# Designing an antibody Fv against a Hyphomonadaceae carrier domain

The target is a carrier domain-containing protein from Hyphomonadaceae, and this sequence may be just one domain of it: MSAREDRLSDIRMIVAHAIGLTPADMADEVDLLTTFTADWREIGTAITRIEEKYRVSIPMDEVGKNPTILSIYRATTHHANWPE

The site combines short helical stretches with the loops between them, offering exposed backbone, nonpolar patches and some acidic side chains. Nothing here is measured at the bench; all structures and binding effects are computational predictions.

The starting Fv is: VH: DVQLQESGPSLVKPSQTLSLTCSVTGDSVTKALWSWIRKFPGNRLEYMGYVLSPELIYYNPSLKSRISITRDTSKNQYYLDLNSVTTEDTATYYCANFKREYWGQGTLVTVSA VL: DIVLTQSPATLSVTPGNSVSLSCRASQSVDEFLHWYQQKSHESPRLLIKYATERHSGIPSRFSGSGSGTDFTLSINSVETEDFGMYFCQQRYDSPLTFGGGTKLEIK

A model of the two together, with the target as the first chain:
């Protein structure tokens, strides 16, 4: 797996656990709030865990009004200065 | 409080379609992860599938084209259809929501000539 | 499919004693291993989620440990209400699968 695929997989696992789901349940482009019935506290928990793992700071407004695993991944990529 | 209740026939003949309804109260079936699970004689549990959204439905490959899971948001129900049943489909069938961890009480369906 | 192997198949215990139930996965499931209890004529009841986290309302005598492929459910000071079937479930990859179960009997 590429470094991009590994990082996305790790973020998917962190988000799934934080919102009370599992990786087998997840679709990366699906709205976490409406489809997976997450709330903003659960999203905040996921972001905090990602920040701790990668030692970055991720503003909540950068995950979008309709947060997805991909939007969280993109925000993390930006603040961690990951390739792409 | 959220309650899930299975309903449908308790006896189905081989080659027919097994059809079950899960009625949900206290929550909306428009939310994700409304599942069907069955327990065979001998305590083996099998995850059958779920409905996540109109475009996202998962079926266990072991059931392949025999299974259909649908929902009716106006009635707040979701459904299991299992085609071409055999005596090996005899089991207790449960509806469940894994996000909230609610289970129906289960309904025994016997497939017998 | 990820196969979960539970042992022992049956475990007899005198109330007040402690027991451990094993679940082994055919491949790593990280922390995505859950434990259920099912008593006769009841629906499954979630005990432990994510290998180690007690579900809301579950007594502290239940605990889970492990990660990857080897998992343990521990019950300290078994009570008569604890007898029944115990199943592990992986939610790491589809299809979701369950172990074959361990029957806990009061000796």
């Amino acid at each position: 797996m590429s470094a991009r695929e590994d990082r996305l997989s790790d973020i998917r696992m962190i988000v799934a656990h934080a919102i009370g789901l599992t990786p087998a349940d997840m679709a990366d482009e699906v709205d976490l709030l409406t489809t997976f019935t997450a709330d903003w506290r659960e999203i905040g928990t996921a972001i905090t865990r990602i920040e701790e793992k990668y030692r970055v700071s991720i503003p909540m407004d950068e995950v979008g009004k309709n947060p997805t695993i991909l939007s969280i991944y993109r925000a993390t990529t930006h603040h961690a200065n990951w390739p792409e | 409080d959220v309650q899930l209740q299975e309903s449908g026939p308790s006896l189905v003949k081989p080659s027919q379609t097994l059809s079950l309804t899960c009625s949900v109260t206290g929550d909306s079936v428009t939310k994700a992860l409304w599942s069907w699970i069955r327990k065979f004689p001998g305590n083996r549990l099998e995850y059958m599938g779920y409905v996540l959204s109109p475009e996202l439905i998962y079926y266990n490959p072991s059931l392949k084209s025999r299974i259909s899971i649908t929902r009716d948001t106006s009635k707040n129900q979701y459904y299991l259809d299992l085609n071409s049943v055999t005596t090996e489909d005899t089991a207790t069938y449960y509806c469940a929501n894994f996000k909230r961890e609610y289970w129906g009480q289960g309904t025994l369906v016997t497939v017998s000539a | 499919d990820i196969v979960l192997t539970q042992s022992p198949a049956t475990l007899s215990v005198t109330p007040g004693n402690s027991v451990s139930l094993s679940c082994r996965a055919s491949q790593s499931v990280d922390e995505f291993l859950h434990w259920y209890q099912q008593k006769s004529h009841e629906s499954p009841r979630l005990l432990i989620k994510y290998a180690t986290e007690r579900h809301s309302g579950i007594p502290s005598r239940f605990s889970g440990s492990g990660s990857g492929t080897d998992f343990t459910l521990s019950i300290n000071s078994v009570e008569t209400e604890d007898f029944g079937m115990y199943f592990c479930q992986q939610r790491y990859d589809s299809p979701l699968t369950f172990g074959g179960g361990t029957k806990l009997e009061i000796k």

Binder residues carry H: for the heavy chain or L: for the light chain, numbered sequentially along each chain rather than by an antibody scheme. Residues without a prefix belong to the target. Each design is built from, and compared with, the best so far, called the incumbent.

## The light chain around His17 and Thr22

Design 1 changes H:Leu56 to Ile, L:Phe32 to Ala and L:Arg91 to Glu. The leucine rests on Ala27 and Val30, the phenylalanine covers Met13, His17, Thr22 and Pro23, and the arginine lies against Thr22 and hydrogen-bonds to it through its backbone. The result is a much poorer predicted binder, with no reliable docking arrangement. Losing the ring and placing an acid near Asp25 could both hurt, but the effects cannot be separated.

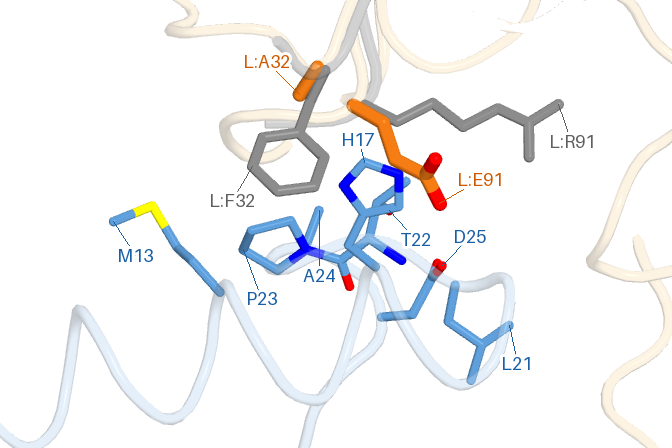
L:Arg91 to Glu and L:Phe32 to Ala, overlaid on the earlier pose near Met13, His17 and Thr22, with old side chains gray, new ones orange and target residues blue. Each close-up shows one of several predicted models, with close polar atoms joined by dashes; a bond that most other predictions lack is treated as absent in the text.

Design 2 changes H:Lys31 to Asn, H:Leu33 to Thr and L:Tyr50 to Leu. The heavy-chain residues touch Thr37 and Asp25, respectively. The tyrosine, in CDR-L2, lies against His17, Gly20 and Leu21 and hydrogen-bonds to the backbone of the latter pair. The modelled interaction gets far weaker, and the complex has no trustworthy pose. Leucine cannot make those side-chain hydrogen bonds, though the other changes may contribute.

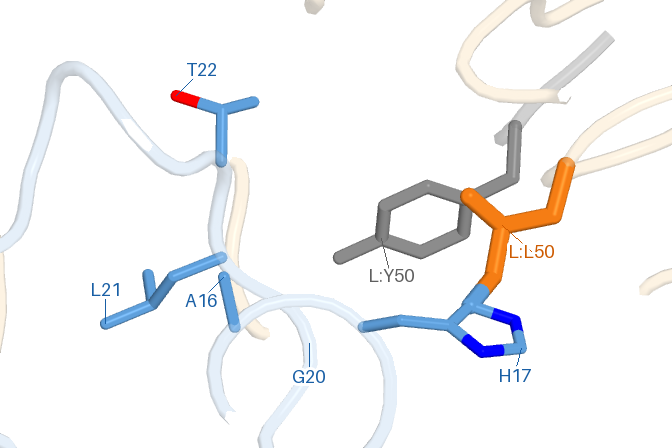
L:Tyr50 to Leu beside His17, Gly20 and Leu21.

Design 3 changes only L:Tyr50 to His, at that same contact with His17, Gly20 and Leu21. It is predicted to bind much more weakly, and its placement is uncertain. Histidine is aromatic and can hydrogen-bond, but it is shorter, so tyrosine's reach and ring size probably matter.

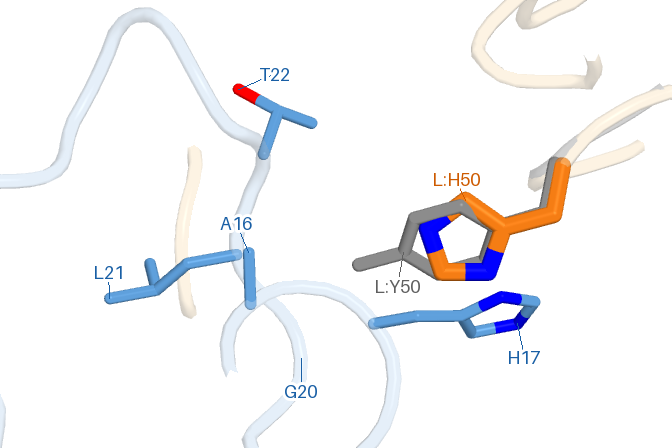
L:Tyr50 to His, overlaid on the earlier pose near His17, Gly20 and Leu21.

Design 4 changes L:Tyr92 to Phe in CDR-L3, where the ring sits on Met13. This is predicted to be neutral, and the incumbent stays. Phenylalanine keeps the contact, suggesting that the hydroxyl is dispensable. Elsewhere, H:Lys99 gains hydrogen bonds to Phe36 and Thr37, while L:Glu31 stops packing against His17.

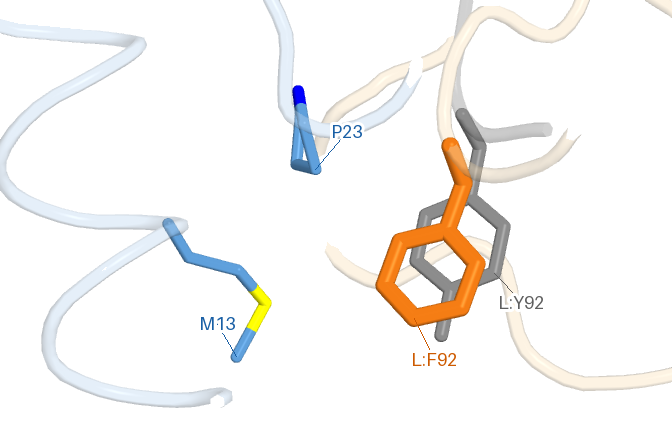
L:Tyr92 to Phe next to Met13 and Pro23.

## The flanks at Phe36 and Met13

Design 5 changes H:Leu33 to Phe, L:Glu53 to Thr and L:Asp93 to Asn. The leucine touches Asp25, the glutamate hydrogen-bonds to His17, and the aspartate only grazes Ala24. This is a poorer predicted binder. The new ring meets Phe36 instead of Asp25, the asparagine remains peripheral, and the threonine has no lasting contact. L:Glu31 also loses its packing on His17. A looser hold on that histidine is a plausible cause, although no change is isolated.

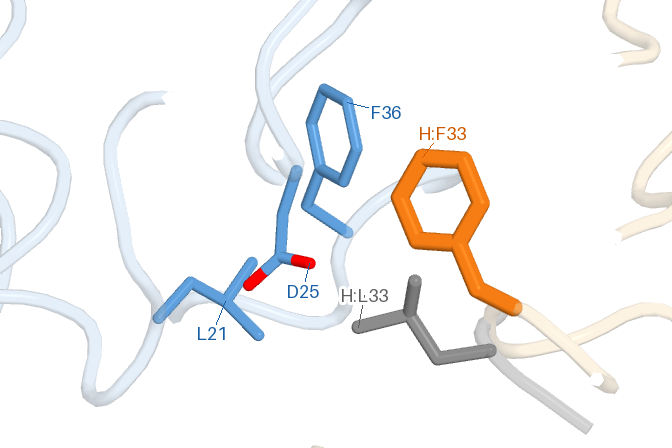
H:Leu33 to Phe among Leu21, Asp25 and Phe36.

Design 6 changes H:Ala32 to Ser in CDR-H1, where alanine brushes Thr35, Phe36 and Thr37. The change is predicted to be deleterious. A backbone-to-backbone hydrogen bond forms with Thr35, while L:Glu31 again loses its packing on His17. A hydroxyl may be a poor match for the surface near Phe36, but the contacts do not settle the cause.

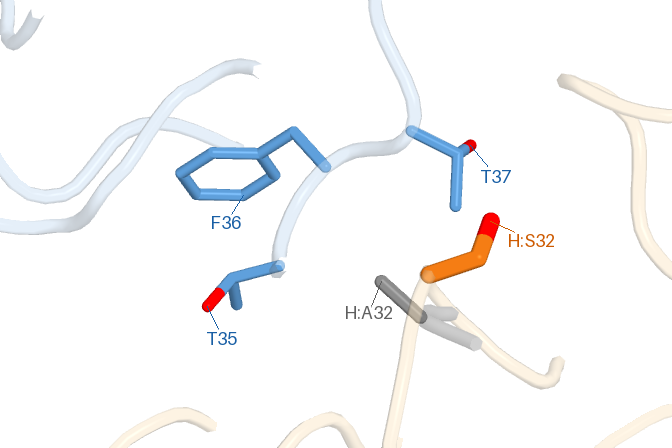
H:Ala32 to Ser alongside Thr35, Phe36 and Thr37.

Design 7 changes L:Asp30 to Tyr in CDR-L1, where aspartate lies against Met13. It is predicted to bind more tightly and becomes the incumbent. Tyrosine keeps the Met13 contact, and L:Tyr92 now touches Pro23 and forms a backbone-to-backbone hydrogen bond with Ala24. An aromatic face probably suits methionine better than a carboxylate does, and it may help seat CDR-L3.

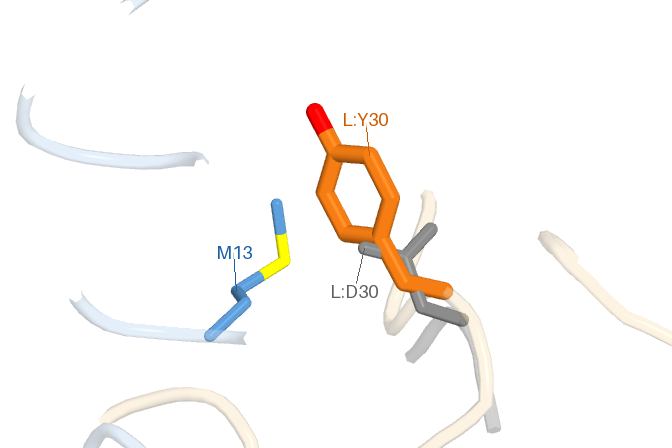
L:Asp30 to Tyr against Met13.

Design 8 changes H:Ala32 to Pro, replacing an alanine that now only skims Thr35 and Thr37. The modelled interaction is essentially unchanged, so alanine stays. Proline packs against Phe36, but H:Lys31 loses Thr37 and H:Leu52 loses Thr35. The gain and losses may simply cancel.

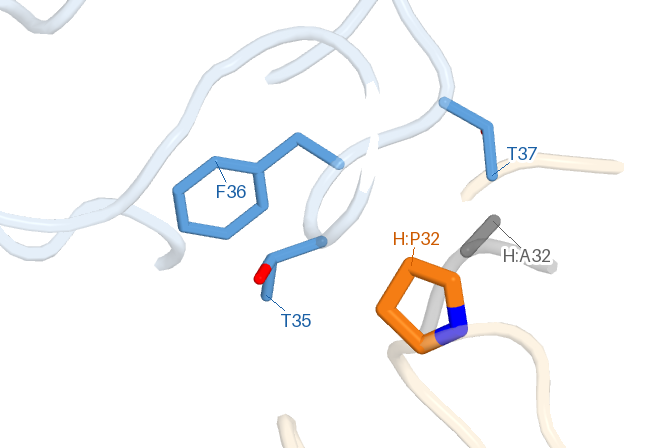
H:Ala32 to Pro near Thr35, Phe36 and Thr37.

## The stretch from Ile19 to Asp25

Design 9 changes L:Tyr50 to Ala. In this incumbent, the tyrosine rests on His17 and hydrogen-bonds to the Leu21 backbone. The change is predicted to be strongly deleterious, and no dependable pose emerges. A methyl group presumably can neither cover the histidine nor reach the loop.

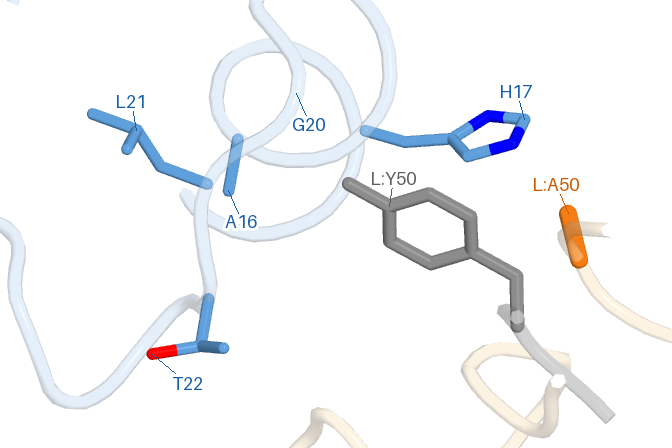
L:Tyr50 to Ala near His17, Gly20 and Leu21.

Design 10 changes H:Tyr50 to Arg, H:Lys99 to Arg and L:Tyr92 to Leu. The heavy-chain tyrosine makes only glancing contact with Ala24 and Asp25. The lysine, in CDR-H3, touches Leu21 and hydrogen-bonds to Thr37 and the backbones of Ile19, Phe36 and Thr37. L:Tyr92 covers Met13 and Pro23, with its backbone bonded to Ala24.

The combination is a better predicted binder and takes over as incumbent. H:Arg50 forms a salt bridge with Asp25 and a hydrogen bond to the Ala24 backbone, while H:Arg99 and L:Leu92 preserve their predecessors' contacts. L:Tyr50 gains Thr22, and H:Leu52 no longer touches Thr35. The new charge pairing is an attractive explanation, but the credit belongs to the set.

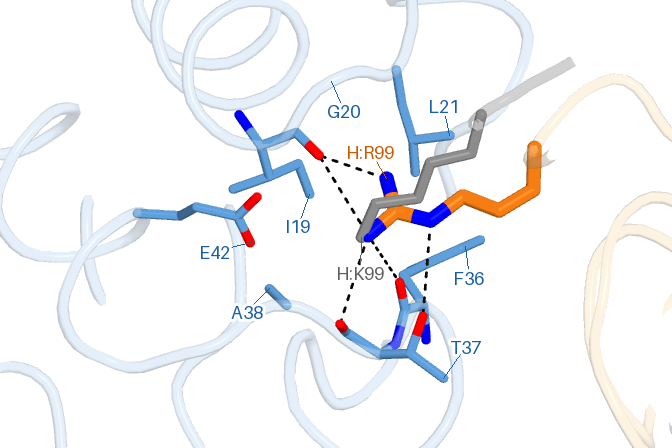
H:Lys99 to Arg among Ile19, Leu21, Phe36, Thr37 and Glu42.

Design 11 changes L:Tyr50 to His, L:Arg91 to Lys and L:Leu92 to Lys. The tyrosine spans His17, Leu21 and Thr22 and bonds to the Gly20 and Leu21 backbone. The arginine holds Thr22 and Ala24, and the leucine contacts Met13, Pro23 and Ala24. Predicted binding is far weaker.

Histidine still bonds to the Leu21 backbone and adds a bond to His17, but loses the Gly20 bond and the packing on Leu21 and Thr22. L:Lys92 retains only Met13. New salt bridges, from L:Lys91 to Asp25 and H:Arg99 to Glu42, apparently cannot make up for the poorer fit.

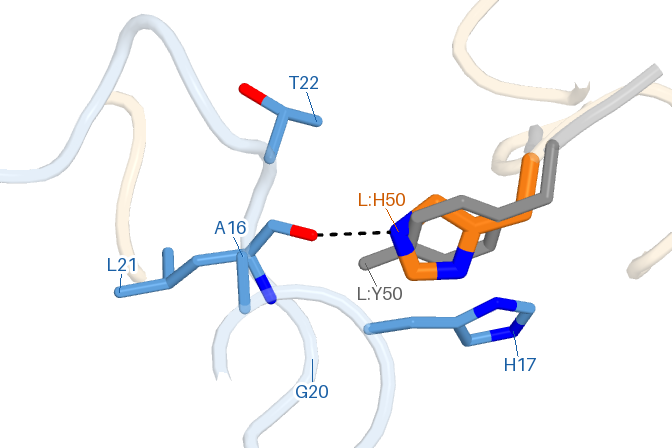
L:Tyr50 to His facing His17, Gly20, Leu21 and Thr22.

Design 12 changes L:Phe32 to Tyr, L:Tyr50 to Ser and L:Ser94 to Tyr. The old rings together cover Met13, His17 and Leu21 through Pro23, while the serine just reaches Ala24. The modelled interaction weakens sharply. L:Ser50 makes no stable contact, L:Tyr32 loses Thr22 and Pro23, and L:Tyr94 meets Thr22 and Asp25. Hydrogen bonds from H:Arg50 to Ala24 and L:Glu31 to His17 also disappear. Given the earlier single changes, losing L:Tyr50 is the leading suspect.

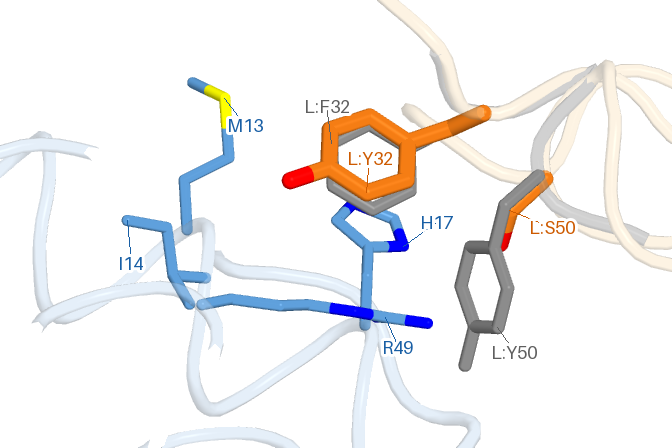
L:Phe32 to Tyr and L:Tyr50 to Ser near Met13, Ile14, His17 and Arg49, with the old binder overlaid on the new pose.

Design 13 changes H:Leu52 to Ala, L:Tyr30 to Arg and L:Leu96 to Tyr. The old residues touch Asp25, Met13 and, faintly, Ala24, respectively. It is a far poorer predicted binder. Alanine loses contact, while arginine keeps Met13 and pairs with Asp10 but approaches the like-charged Lys53. L:Tyr96 packs against Ala24 and hydrogen-bonds to Thr22 and Asp25, yet L:Phe32 loses His17 and H:Arg99 loses its Thr37 side-chain bond. Repulsion or crowding may outweigh the added polar contacts.

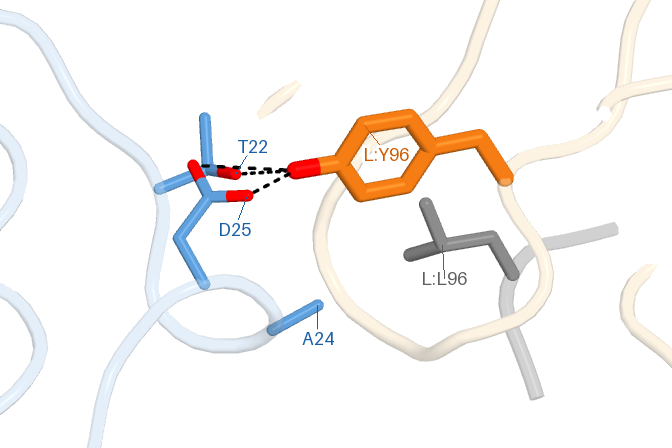
L:Leu96 to Tyr beside Thr22, Ala24 and Asp25.

Design 14 changes H:Leu33 to Glu, L:Phe32 to Asp and L:Leu92 to Met. H:Leu33 rests on Leu21 and Asp25, the phenylalanine spans Met13, His17, Thr22 and Pro23, and L:Leu92 contacts Met13, Pro23 and Ala24. Together these are predicted to be highly deleterious. Both acids are left with marginal contacts, methionine keeps the packing but not the Ala24 bond, and L:Glu31 lets go of His17. Charged groups probably fit these packing positions badly, especially with Asp25 nearby.

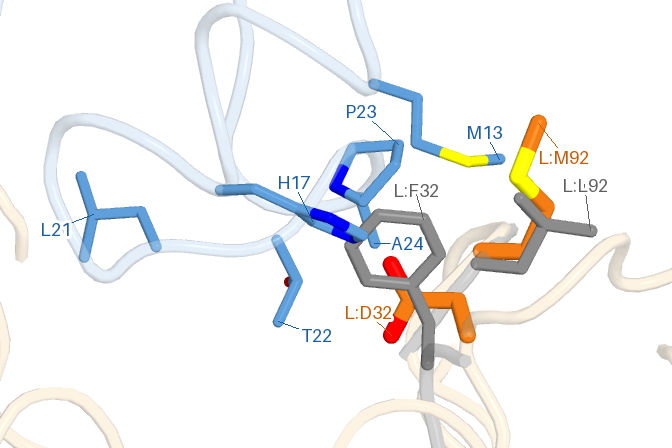
L:Phe32 to Asp and L:Leu92 to Met around Met13, His17, Thr22 and Pro23.

Design 15 changes L:Tyr30 to Met, L:Tyr50 to Gly and L:Leu92 to Pro. These positions cover Met13, the patch from His17 to Thr22, and Met13 with Pro23 and Ala24, respectively. The design is predicted to bind far more weakly and cannot be placed with confidence. Removing L:Tyr50 may be enough, and proline, lacking a backbone NH, could also disturb the pairing with Ala24.

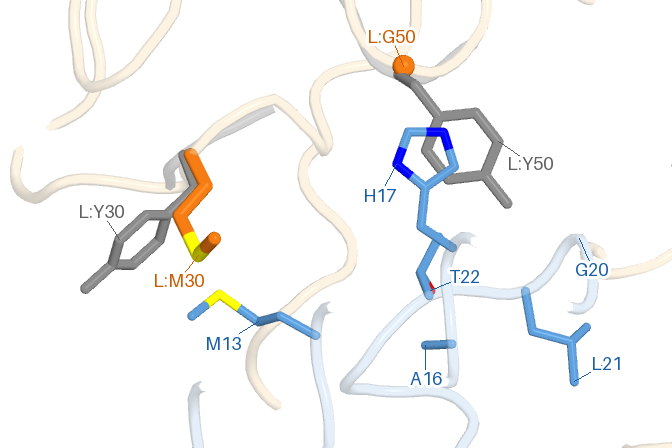
L:Tyr50 to Gly and L:Tyr30 to Met, overlaid on the earlier pose near Met13, His17 and Leu21.

## The rim from Ala24 to Phe36

Design 16 changes H:Leu52 to Tyr in CDR-H2, where leucine touches Asp25. The predicted effect is neutral, leaving the incumbent in place. Tyrosine hydrogen-bonds to the Asp25 backbone and spreads over Asp25, Met26, Ala27 and Phe36. The contacts do not explain why this broader footprint brings no gain.

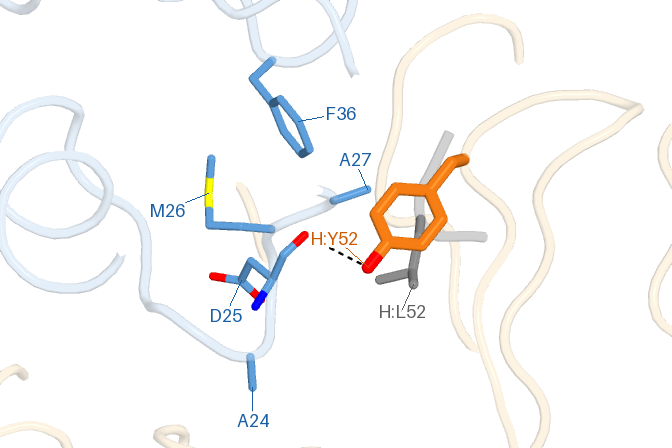
H:Leu52 to Tyr near Asp25, Met26, Ala27 and Phe36.

Design 17 changes H:Ala32 to Pro, H:Leu52 to His and L:Ser94 to Ile. The alanine by now packs against Thr35 and Phe36, the leucine touches Asp25, and the serine grazes Ala24. The modelled interaction gets stronger, making this the incumbent.

Proline keeps alanine's contacts, histidine only brushes Thr35, and isoleucine packs against Ala24. H:Glu55 gains Val30 and H:Leu56 gains Phe36, while H:Leu33 loses Leu21 and H:Arg99 loses its Thr37 backbone bond. Better nonpolar coverage may explain the gain. Proline alone was neutral in an earlier background, and no single change can be credited here.

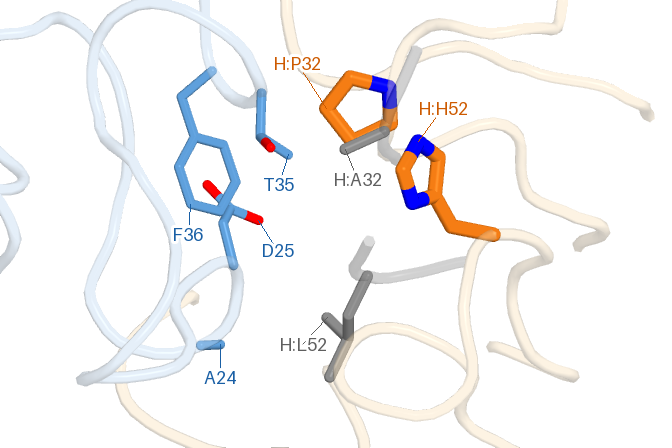
H:Ala32 to Pro and H:Leu52 to His near Asp25, Thr35 and Phe36.

Design 18 changes H:Pro32 to Ile, L:Glu53 to Gln and L:Ile94 to Phe. The proline sits on Thr35 and Phe36, the glutamate hydrogen-bonds to His17, and the isoleucine covers Ala24. It is predicted to bind about as tightly as the incumbent, which stays. H:Ile32 trades Thr35 for Leu21, and the other replacements keep their partners. This suggests that the His17 bond does not require a charge at this position.

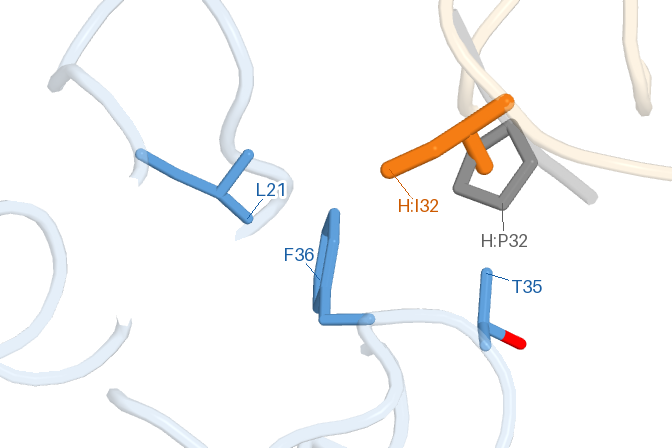
H:Pro32 to Ile among Leu21, Thr35 and Phe36.

## What this target wants

Design 17 is the overall best, a far better predicted binder than the start, with a confidently modelled interface. It carries L:Tyr30 from design 7; H:Arg50, H:Arg99 and L:Leu92 from design 10; and its own H:Pro32, H:His52 and L:Ile94.

Its sequence is: VH: DVQLQESGPSLVKPSQTLSLTCSVTGDSVTKPLWSWIRKFPGNRLEYMGRVHSPELIYYNPSLKSRISITRDTSKNQYYLDLNSVTTEDTATYYCANFRREYWGQGTLVTVSA VL: DIVLTQSPATLSVTPGNSVSLSCRASQSVYEFLHWYQQKSHESPRLLIKYATERHSGIPSRFSGSGSGTDFTLSINSVETEDFGMYFCQQRLDIPLTFGGGTKLEIK

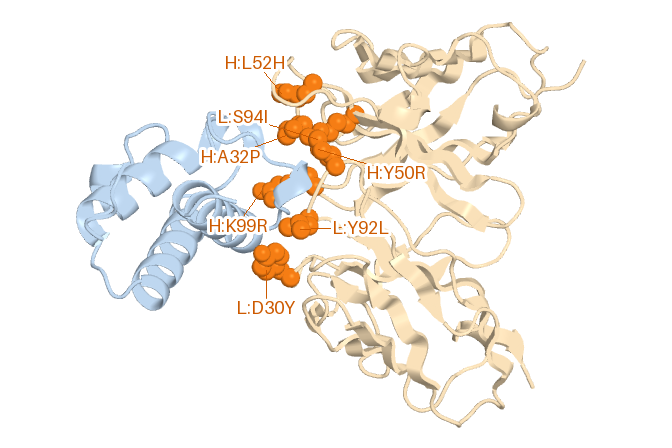
The final complex, with the target pale blue, the binder pale orange and side chains that differ from the start as orange spheres.

The predictions most clearly favor keeping L:Tyr50, which covers His17 and hydrogen-bonds to the Gly20 and Leu21 backbone. Every design replacing it fares far worse. They also favor an aromatic at L:30 against Met13, phenylalanine at L:32, and nonpolar bulk at L:92 over Met13 and Pro23, although the evidence for L:32 comes only from combined changes. Hydrogen-bonding side chains at L:31 and L:53 suit His17, and the backbone of L:91 and L:92 engages Thr22 and Ala24.

On the heavy chain, the favored designs have a long basic side chain at H:99 reaching the Ile19 and Phe36 backbone, and arginine at H:50 beside Ala24 and Asp25. Nonpolar residues suit H:32 against Phe36, H:56 against Val30 and Phe36, and the light chain's L:94 against Ala24, while H:52 appears tolerant.

The predictions argue against serine at H:32 and, less directly, against acids at L:32, L:91 or H:33 and bases at L:30 or L:92. They give no reason to trade the light chain's close fit around His17 to Pro23 for extra salt bridges or hydrogen bonds.